Biochemist: The target is the bacterial CRISPR system Cms protein Csm2: MTYPQNSQGSRRQQGSSDRDQAPPIKLDDIKFGKEIDANLFADIAQAKAKTIAKEGRGRKNRSTQLRKFYDELVMWHDKVFEHGVDREAKYKELAPFIKMLCAKVAYAKGRDHVSDGFEKLFTHVIRAINDSDTLKQAKLFIEAFMGFYKAVEEK
The binder starts as: EEEEEEEERRRRREMLIKKAAKQALEYLEELEAMFEKLEEGDGAFSPEDRKKFDEIFEKFDELMEKVKEVVLQ

Predicted complex (target, then binder):
Amino acid sequence: MTYPQNSQGSRRQQGSSDRDQAPPIKLDDIKFGKEIDANLFADIAQAKAKTIAKEGRGRKNRSTQLRKFYDELVMWHDKVFEHGVDREAKYKELAPFIKMLCAKVAYAKGRDHVSDGFEKLFTHVIRAINDSDTLKQAKLFIEAFMGFYKAVEEK
Amino acid sequence: EEEEEEEERRRRREMLIKKAAKQALEYLEELEAMFEKLEEGDGAFSPEDRKKFDEIFEKFDELMEKVKEVVLQ
Repeated sequence: MTYPQNSQGSRRQQGSSDRDQAPPIKLDDIKFGKEIDANLFADIAQAKAKTIAKEGRGRKNRSTQLRKFYDELVMWHDKVFEHGVDREAKYKELAPFIKMLCAKVAYAKGRDHVSDGFEKLFTHVIRAINDSDTLKQAKLFIEAFMGFYKAVEEK
Repeated sequence: EEEEEEEERRRRREMLIKKAAKQALEYLEELEAMFEKLEEGDGAFSPEDRKKFDEIFEKFDELMEKVKEVVLQ
């Protein structure tokens, strides 16, 4: 039985729920830029990890699936921050591919590998990137998230 | 002369990366159009639309892997 969840319109899932009425993940406390919340890489990341682990219910959001997105973000980050390169020029060159990670996570959601909440979380993080500094903050946030996720997943 | 050859390689690499980004955006536009069609209709992909979606995404993913190979050199 395959329901293409999240790929259909909103009416069917909002009108008659399957007892699964978890509130949408909150994303507005995840901000990058010149000033960042002191808890961004701690309590905020941990709260998101707990939410995403609950949404997976042992079937979606397997650590191996989520790690693919983290590893790819790290790969782009490391190329931008490579020793001896102009970070902003390199970021501008690679930005389209960094932003295209949103398509990969949307596809993973459509295949039921990740939850709607993770898709929204990751997309929000990627969309908040606009230079090399915010790219680094995004990478650090997902890194912290994955660390907390591993701890919650084991529980 | 060696400086000229290195500069030529960088320029060629940048052109390949820009070309790949353009192609990847075209694939993304196709995928987004299919998602919008699905949301508008409130339905699931038909088997044919599912196959088409998967084919486009596979091409997109292959292109991204090739870009990673160029970038990691």

Structural biologist: Every structure and binding outcome here comes from prediction, and nothing has been measured.

Biochemist: What does p.Ala44Val do in the binder's loop?

Structural biologist: Ala44 has no contacts to assign, since the starting design has no reliable pose. Computed binding stays about level, and the pose remains uncertain with valine. We keep the starting sequence as the working design.

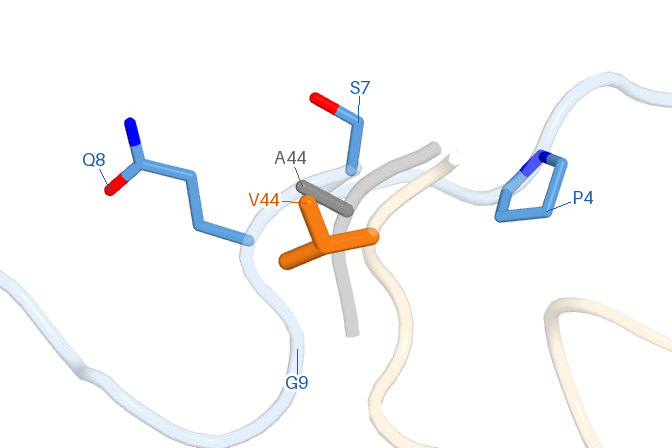
The p.Ala44Val substitution with target Pro4, Ser7, Gln8 and Gly9; close-ups show the old side chain in gray, the new in orange and target residues in blue. In every panel, a dashed line is a polar contact in that particular model; the text goes by what most predictions agree on, which may be fewer bonds.

Biochemist: And p.Leu72Asn, in the binder's second helix?

Structural biologist: Leu72 likewise has no dependable contacts. Computed binding goes up, and this becomes the working design. A pose emerges with Asn72 against the target's Lys79, whose charged tip may suit a polar amide better than a leucine.

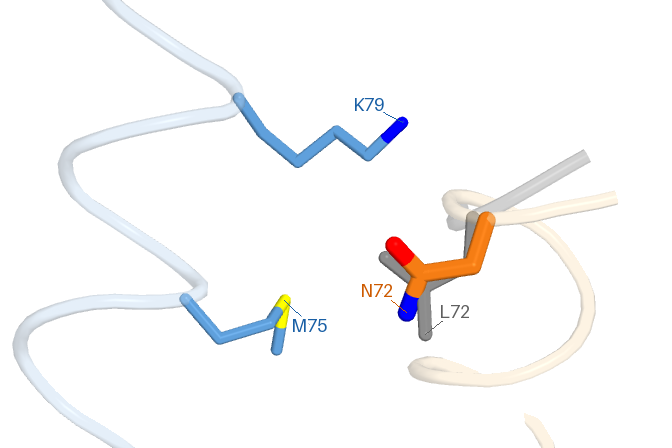
The p.Leu72Asn substitution with target Met75 and Lys79.

Biochemist: What about p.Phe60Tyr?

Structural biologist: Phe60 rests on the target's Met100, Ala103 and Lys104. Adding the hydroxyl sends computed binding down, so it is dropped. The pose becomes uncertain; perhaps this particular arrangement cannot accommodate the polar group.

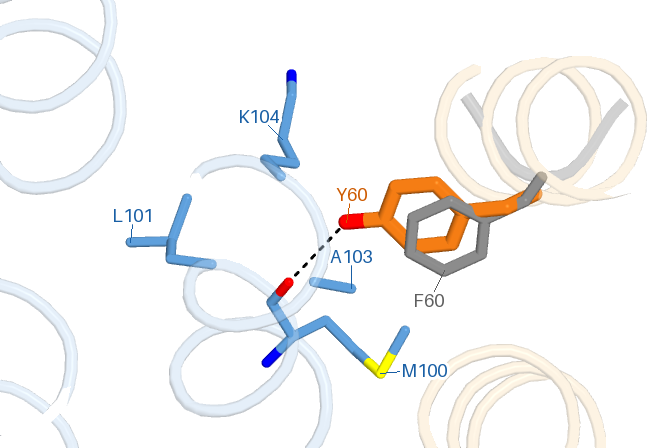
The p.Phe60Tyr substitution with target Met100, Leu101, Ala103 and Lys104.

Biochemist: Suppose we return to position 72 with p.Asn72Trp.

Structural biologist: Asn72 lies against the target's Lys79. Computed binding goes down, and asparagine stays. Tryptophan gives no reliable pose, as with leucine, suggesting that a large hydrophobic group fits poorly here.

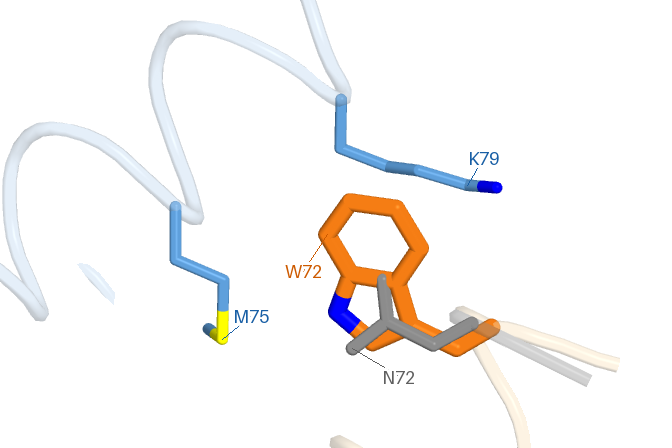
The p.Asn72Trp substitution with target Met75 and Lys79.

Biochemist: How does p.Ile17Asp fare in the first helix?

Structural biologist: Ile17 packs against the target's Glu93 and Phe97. Computed binding goes down sharply, and the substitution is discarded. No convincing pose remains. Aspartate would remove a nonpolar partner from Phe97 and put negative charge beside Glu93, both plausible penalties.

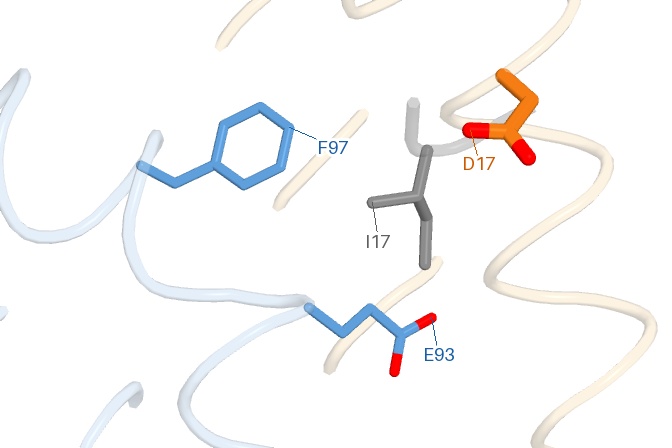
The p.Ile17Asp variant laid onto the earlier design's pose, with target Glu93 and Phe97.

Biochemist: What happens with p.Phe53Met and p.Asp54Glu together?

Structural biologist: Phe53 leans on the target's Tyr107, while Asp54 hydrogen-bonds to that tyrosine and forms a salt bridge with the target's Arg111. There is a large drop in computed binding, so neither is kept. The binder loses its defined placement. Removing the ring or lengthening the acid could disturb the fit around Tyr107, but we cannot separate the effects.

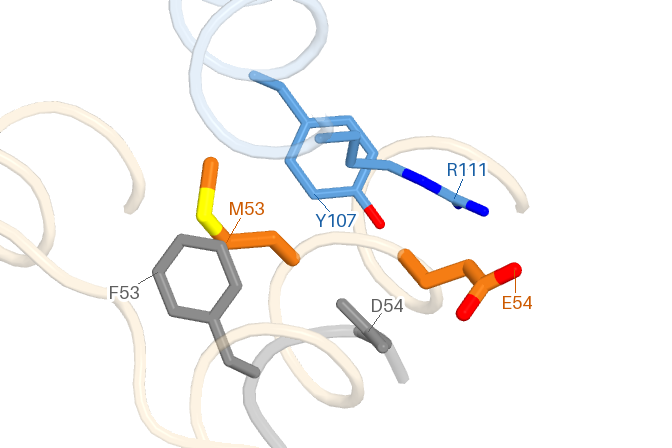
The p.Phe53Met and p.Asp54Glu substitutions with target Tyr107 and Arg111.

Biochemist: And the combination of p.Leu25Thr, p.Phe60Tyr and p.Val71Leu?

Structural biologist: On the target, Leu25 grazes Met100, Phe60 covers Met100, Ala103 and Lys104, and Val71 meets Trp76 and Lys79, with a backbone hydrogen bond to the latter. Computed binding goes up greatly, and all three enter the working design.

The binder shifts. Thr25 brushes Pro96, Tyr60 lies on Phe97, Met100 and Lys104, and Leu71 keeps both interactions with Lys79 but leaves Trp76. Along the first helix, Ala24 moves from Met100 to Phe97, Leu28 trades Ala103 for Lys99, Leu31 gains Met100, and Ile17 loses Phe97. Tyrosine alone was unfavorable, so its effect probably depends on the pose, and no single substitution can take the credit.

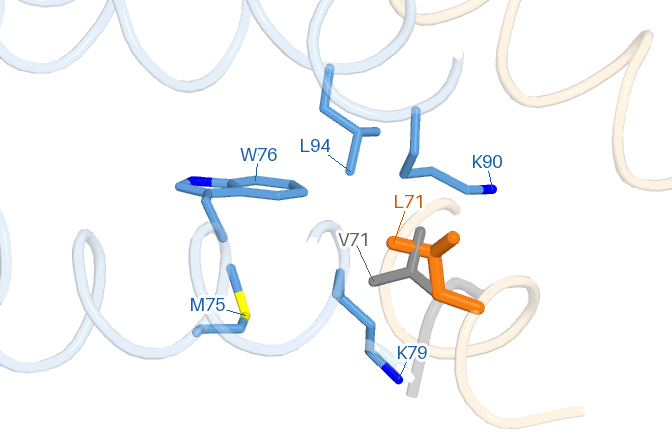
The p.Val71Leu substitution with target Met75, Trp76, Lys79, Lys90 and Leu94.

Biochemist: What does swapping isomers with p.Leu31Ile do?

Structural biologist: Leu31 spans the target's Met100 and Ala103. Down goes computed binding, and leucine is retained. Ile31 reaches only Met100, and the binder's Phe35 also loses Ala103. Branching nearer the backbone probably gives the wrong shape for this patch.

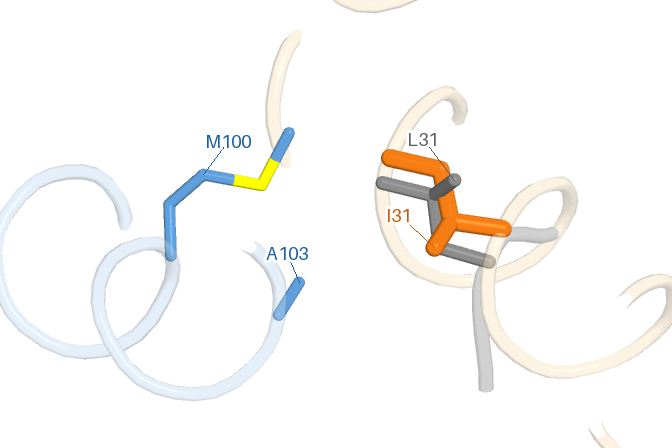
The p.Leu31Ile substitution with target Met100 and Ala103.

Biochemist: And p.Leu31Ala at the same position?

Structural biologist: This removes most of the side chain covering the target's Met100 and Ala103. Computed binding goes down steeply, so leucine stays again. Ala31 only skims Ala103. Elsewhere, Tyr60 gains a hydrogen bond to target Glu72, Asp61 pairs with target Lys104, and Arg50 moves away from target Arg111. Those apparent benefits seem unable to offset the missing hydrophobic packing.

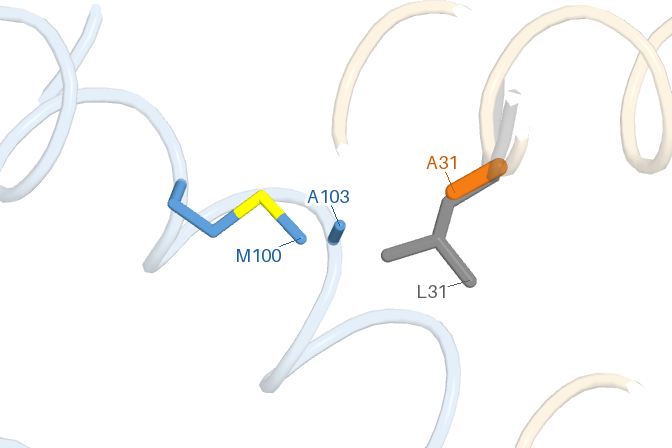
The p.Leu31Ala substitution with target Met100 and Ala103.

Biochemist: The next round combines p.Phe35Leu, p.Tyr60Phe and p.Lys68Ser. What follows?

Structural biologist: Phe35 sits on the target's Ala103, Ala106 and Tyr107, Tyr60 on its Phe97, Met100 and Lys104, and Lys68 on its Met75. Computed binding goes a long way down, and the set is rejected. The pose is no longer trustworthy. Each substitution trims a contacting side chain, so any could contribute.

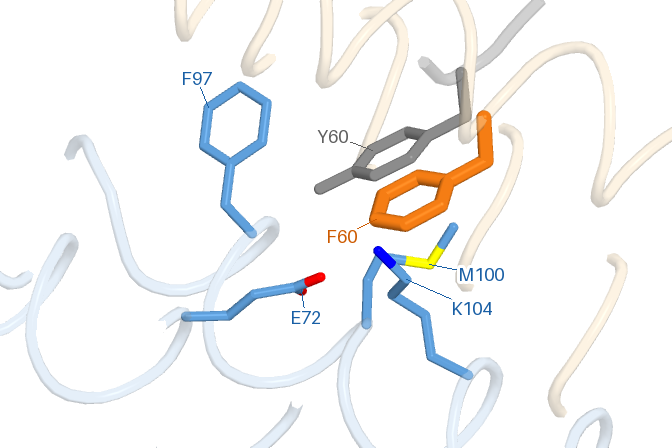
The p.Tyr60Phe substitution with target Glu72, Phe97, Met100 and Lys104.

Biochemist: How about p.Arg50Pro, early in the second helix?

Structural biologist: Arg50 holds its positive charge near the target's Arg111. With proline, computed binding goes up, giving a new working design. The Pro50 backbone hydrogen-bonds to target Tyr107, and Asp61 gains a salt bridge to target Lys104, though Ala20 loses target Phe97. Relief of charge repulsion is a likely contributor, and proline is often tolerated near the start of a helix.

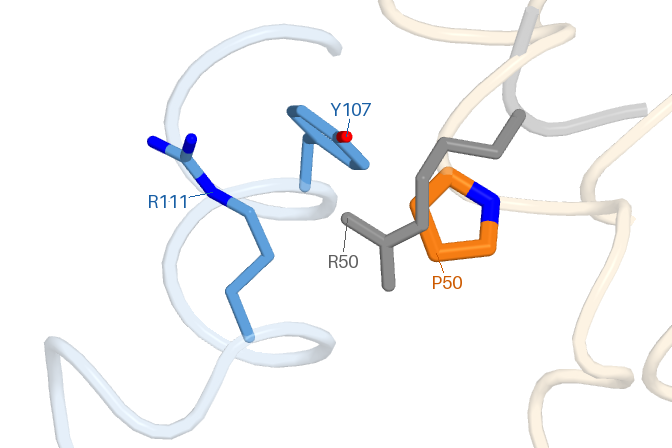
The p.Arg50Pro substitution with target Tyr107 and Arg111.

Biochemist: What comes of p.Ala21Leu, p.Phe53Gln and p.Asn72Gly?

Structural biologist: Ala21 nestles against the target's Pro96 and Phe97, Phe53 contacts its Tyr107, and Asn72 now hydrogen-bonds to its Lys79. Computed binding goes down heavily, leaving the working design unchanged. The placement becomes unreliable. Leucine may crowd a close contact, while the other substitutions remove a ring and a hydrogen-bonding amide; their shares are unknown.

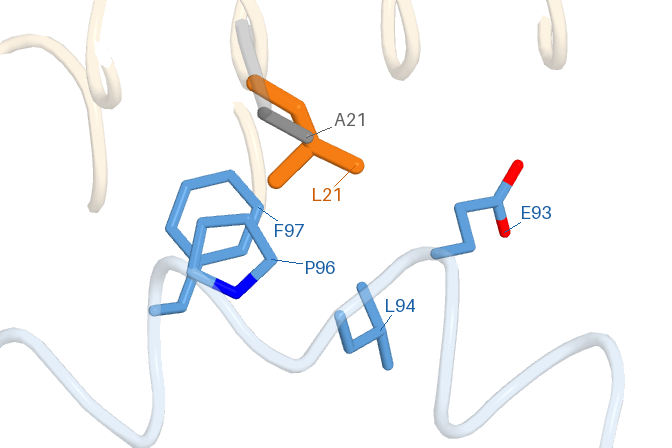
The p.Ala21Leu variant laid onto the earlier design's pose, with target Glu93, Leu94, Pro96 and Phe97.

Biochemist: And p.Leu28Asn with p.Phe57Gln and p.Leu71Ile?

Structural biologist: Leu28 touches the target's Lys99 and Met100, Phe57 its Ala103, Lys104 and Tyr107, and Leu71 its Lys79. The fall in computed binding is large, and none is adopted. No clear pose survives. Putting polar amides on a largely nonpolar surface is a plausible cause, although the isoleucine may also matter.

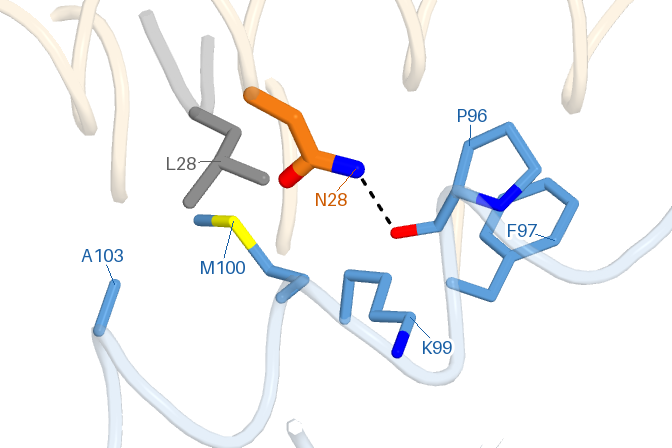
The p.Leu28Asn substitution with target Pro96, Phe97, Lys99, Met100 and Ala103.

Biochemist: What about changing charges with p.Arg10Lys, p.Glu39Lys and p.Met64Glu?

Structural biologist: Arg10 and Glu39 make no lasting target contact, whereas Met64 lies against the target's Glu72 and Trp76. Computed binding goes up, and all three are carried forward. Both lysines remain clear of the target. Glu64 keeps Trp76 and forms a salt bridge with target Lys104, which Asp61 gives up. That pairing may outweigh the repulsion from nearby Glu72, but this round does not isolate it.

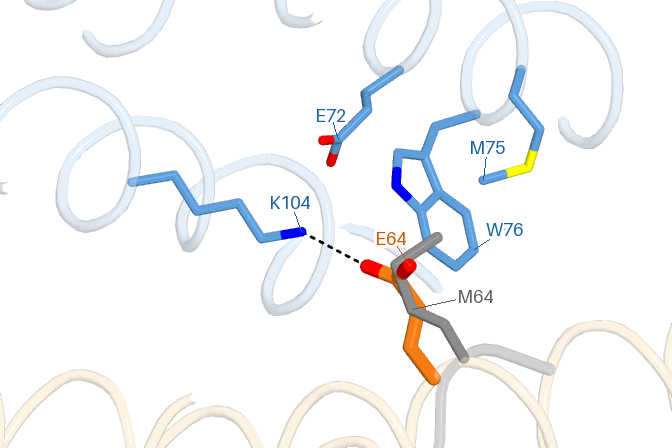
The p.Met64Glu substitution with target Glu72, Met75, Trp76 and Lys104.

Biochemist: How do p.Glu14Gln, p.Leu31Phe and p.Ala44Gly play out?

Structural biologist: Glu14 just brushes the target's Glu93, Leu31 covers its Met100 and Ala103, and Ala44 has no persistent partner. Together they take computed binding down and are set aside. The new residues keep the same contacts, but the binder's Phe35 loses target Tyr107 and its Phe57 loses target Met100. The larger ring at 31 may displace its neighbors, though the other changes could contribute.

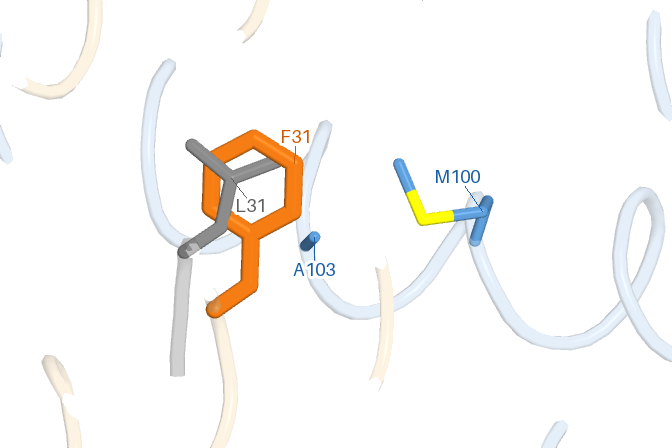
The p.Leu31Phe substitution with target Met100 and Ala103.

Biochemist: Then p.Glu14Asp, p.Asp42Tyr and p.Phe53Trp?

Structural biologist: Glu14 is marginally in touch with the target's Glu93, Asp42 has no regular contact, and Phe53 rests on the target's Tyr107. Computed binding goes far down, so we keep the working design. Asp14 sits near the like-charged Glu93, and Tyr42 finds no partner. Trp53 still meets Tyr107, but the binder's Phe35 no longer does. Repulsion and crowding are both possible explanations.

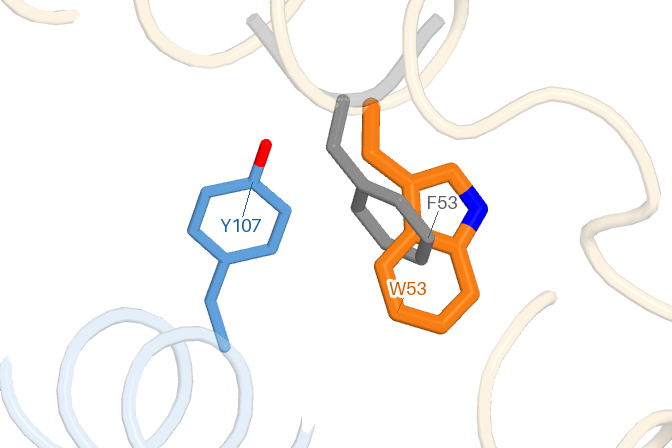
The p.Phe53Trp substitution with target Tyr107.

Biochemist: What is the effect of p.Pro50Val and p.Val67Ala?

Structural biologist: Pro50 has its backbone hydrogen bond to the target's Tyr107, and Val67 contacts the target's Trp76 and Phe97. Up goes computed binding, and the pair joins the working design. Val50 packs against target Arg111 in place of that bond, while Ala67 keeps only Phe97. Valine may suit the arginine's hydrocarbon stem, and alanine favors a helix, but the contacts alone do not clearly explain the gain.

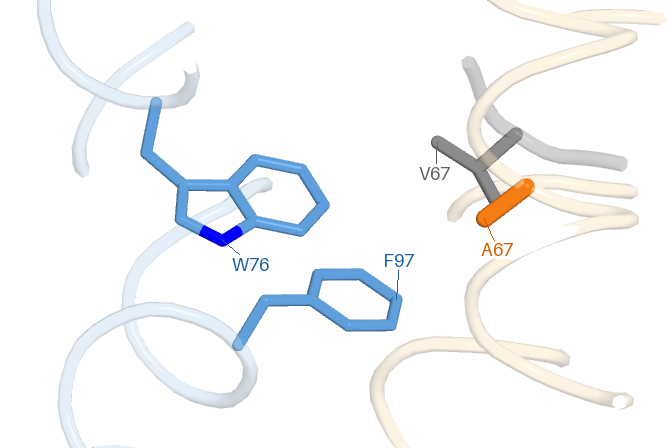
The p.Val67Ala substitution with target Trp76 and Phe97.

Biochemist: And p.Gly43Leu, p.Phe53Met and p.Asp61Tyr?

Structural biologist: Gly43 has no stable target contact, Phe53 lies on the target's Tyr107, and Asp61 grazes its Lys104. Computed binding goes down, and these are not kept. Leu43 gains no partner, Met53 retains Tyr107, and Tyr61 packs against Lys104, but Val50 loses target Arg111. That loss may matter, as may the missing ring or a less flexible loop.

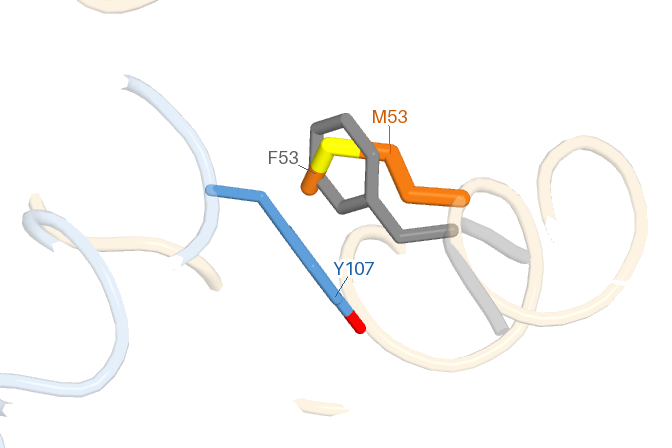
The p.Phe53Met substitution with target Tyr107.

Biochemist: Which design comes out best overall?

Structural biologist: The one from the round with p.Pro50Val and p.Val67Ala. Its computed binding is far above the start's, and its interface is confidently modelled. It also carries p.Arg10Lys, p.Leu25Thr, p.Glu39Lys, p.Phe60Tyr, p.Met64Glu, p.Val71Leu and p.Leu72Asn.

Its sequence is: EEEEEEEERKRRREMLIKKAAKQATEYLEELEAMFEKLKEGDGAFSPEDVKKFDEIFEKYDELEEKAKEVLNQ

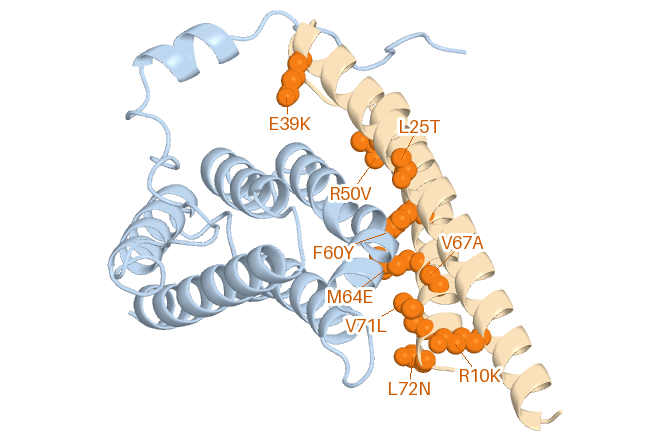
The whole final complex, with the target in pale blue, the binder in pale orange and side chains that differ from the start as orange spheres.

Biochemist: So what does this target want from a binder?

Structural biologist: The predictions favor a close-fitting hydrophobic face over the target's Phe97, Met100, Ala103 and Tyr107. The binder supplies Ala21 and Ala24 against Phe97, Leu28 and Leu31 against Met100, and rings at Phe35, Phe45, Phe53, Phe57 and Tyr60. Shape is clearest at 31, where leucine beats both isoleucine and alanine. Every replacement of Phe53 fares worse, though always alongside other substitutions, and Tyr60 is favored only in the shifted pose.

Around that core, they favor hydrogen bonds from Asp54 to target Tyr107 and from Asn72 to target Lys79, with Leu71 packed alongside. A small uncharged residue at 50 suits the target's Arg111. Glu64 pairing with target Lys104 and Ala67 on target Phe97 also fit, although neither is tested alone.

They disfavor aspartate for Ile17 beside the target's Glu93, arginine at 50, bulky hydrophobic residues at 72, and combinations that shrink the core's large side chains or replace them with polar amides.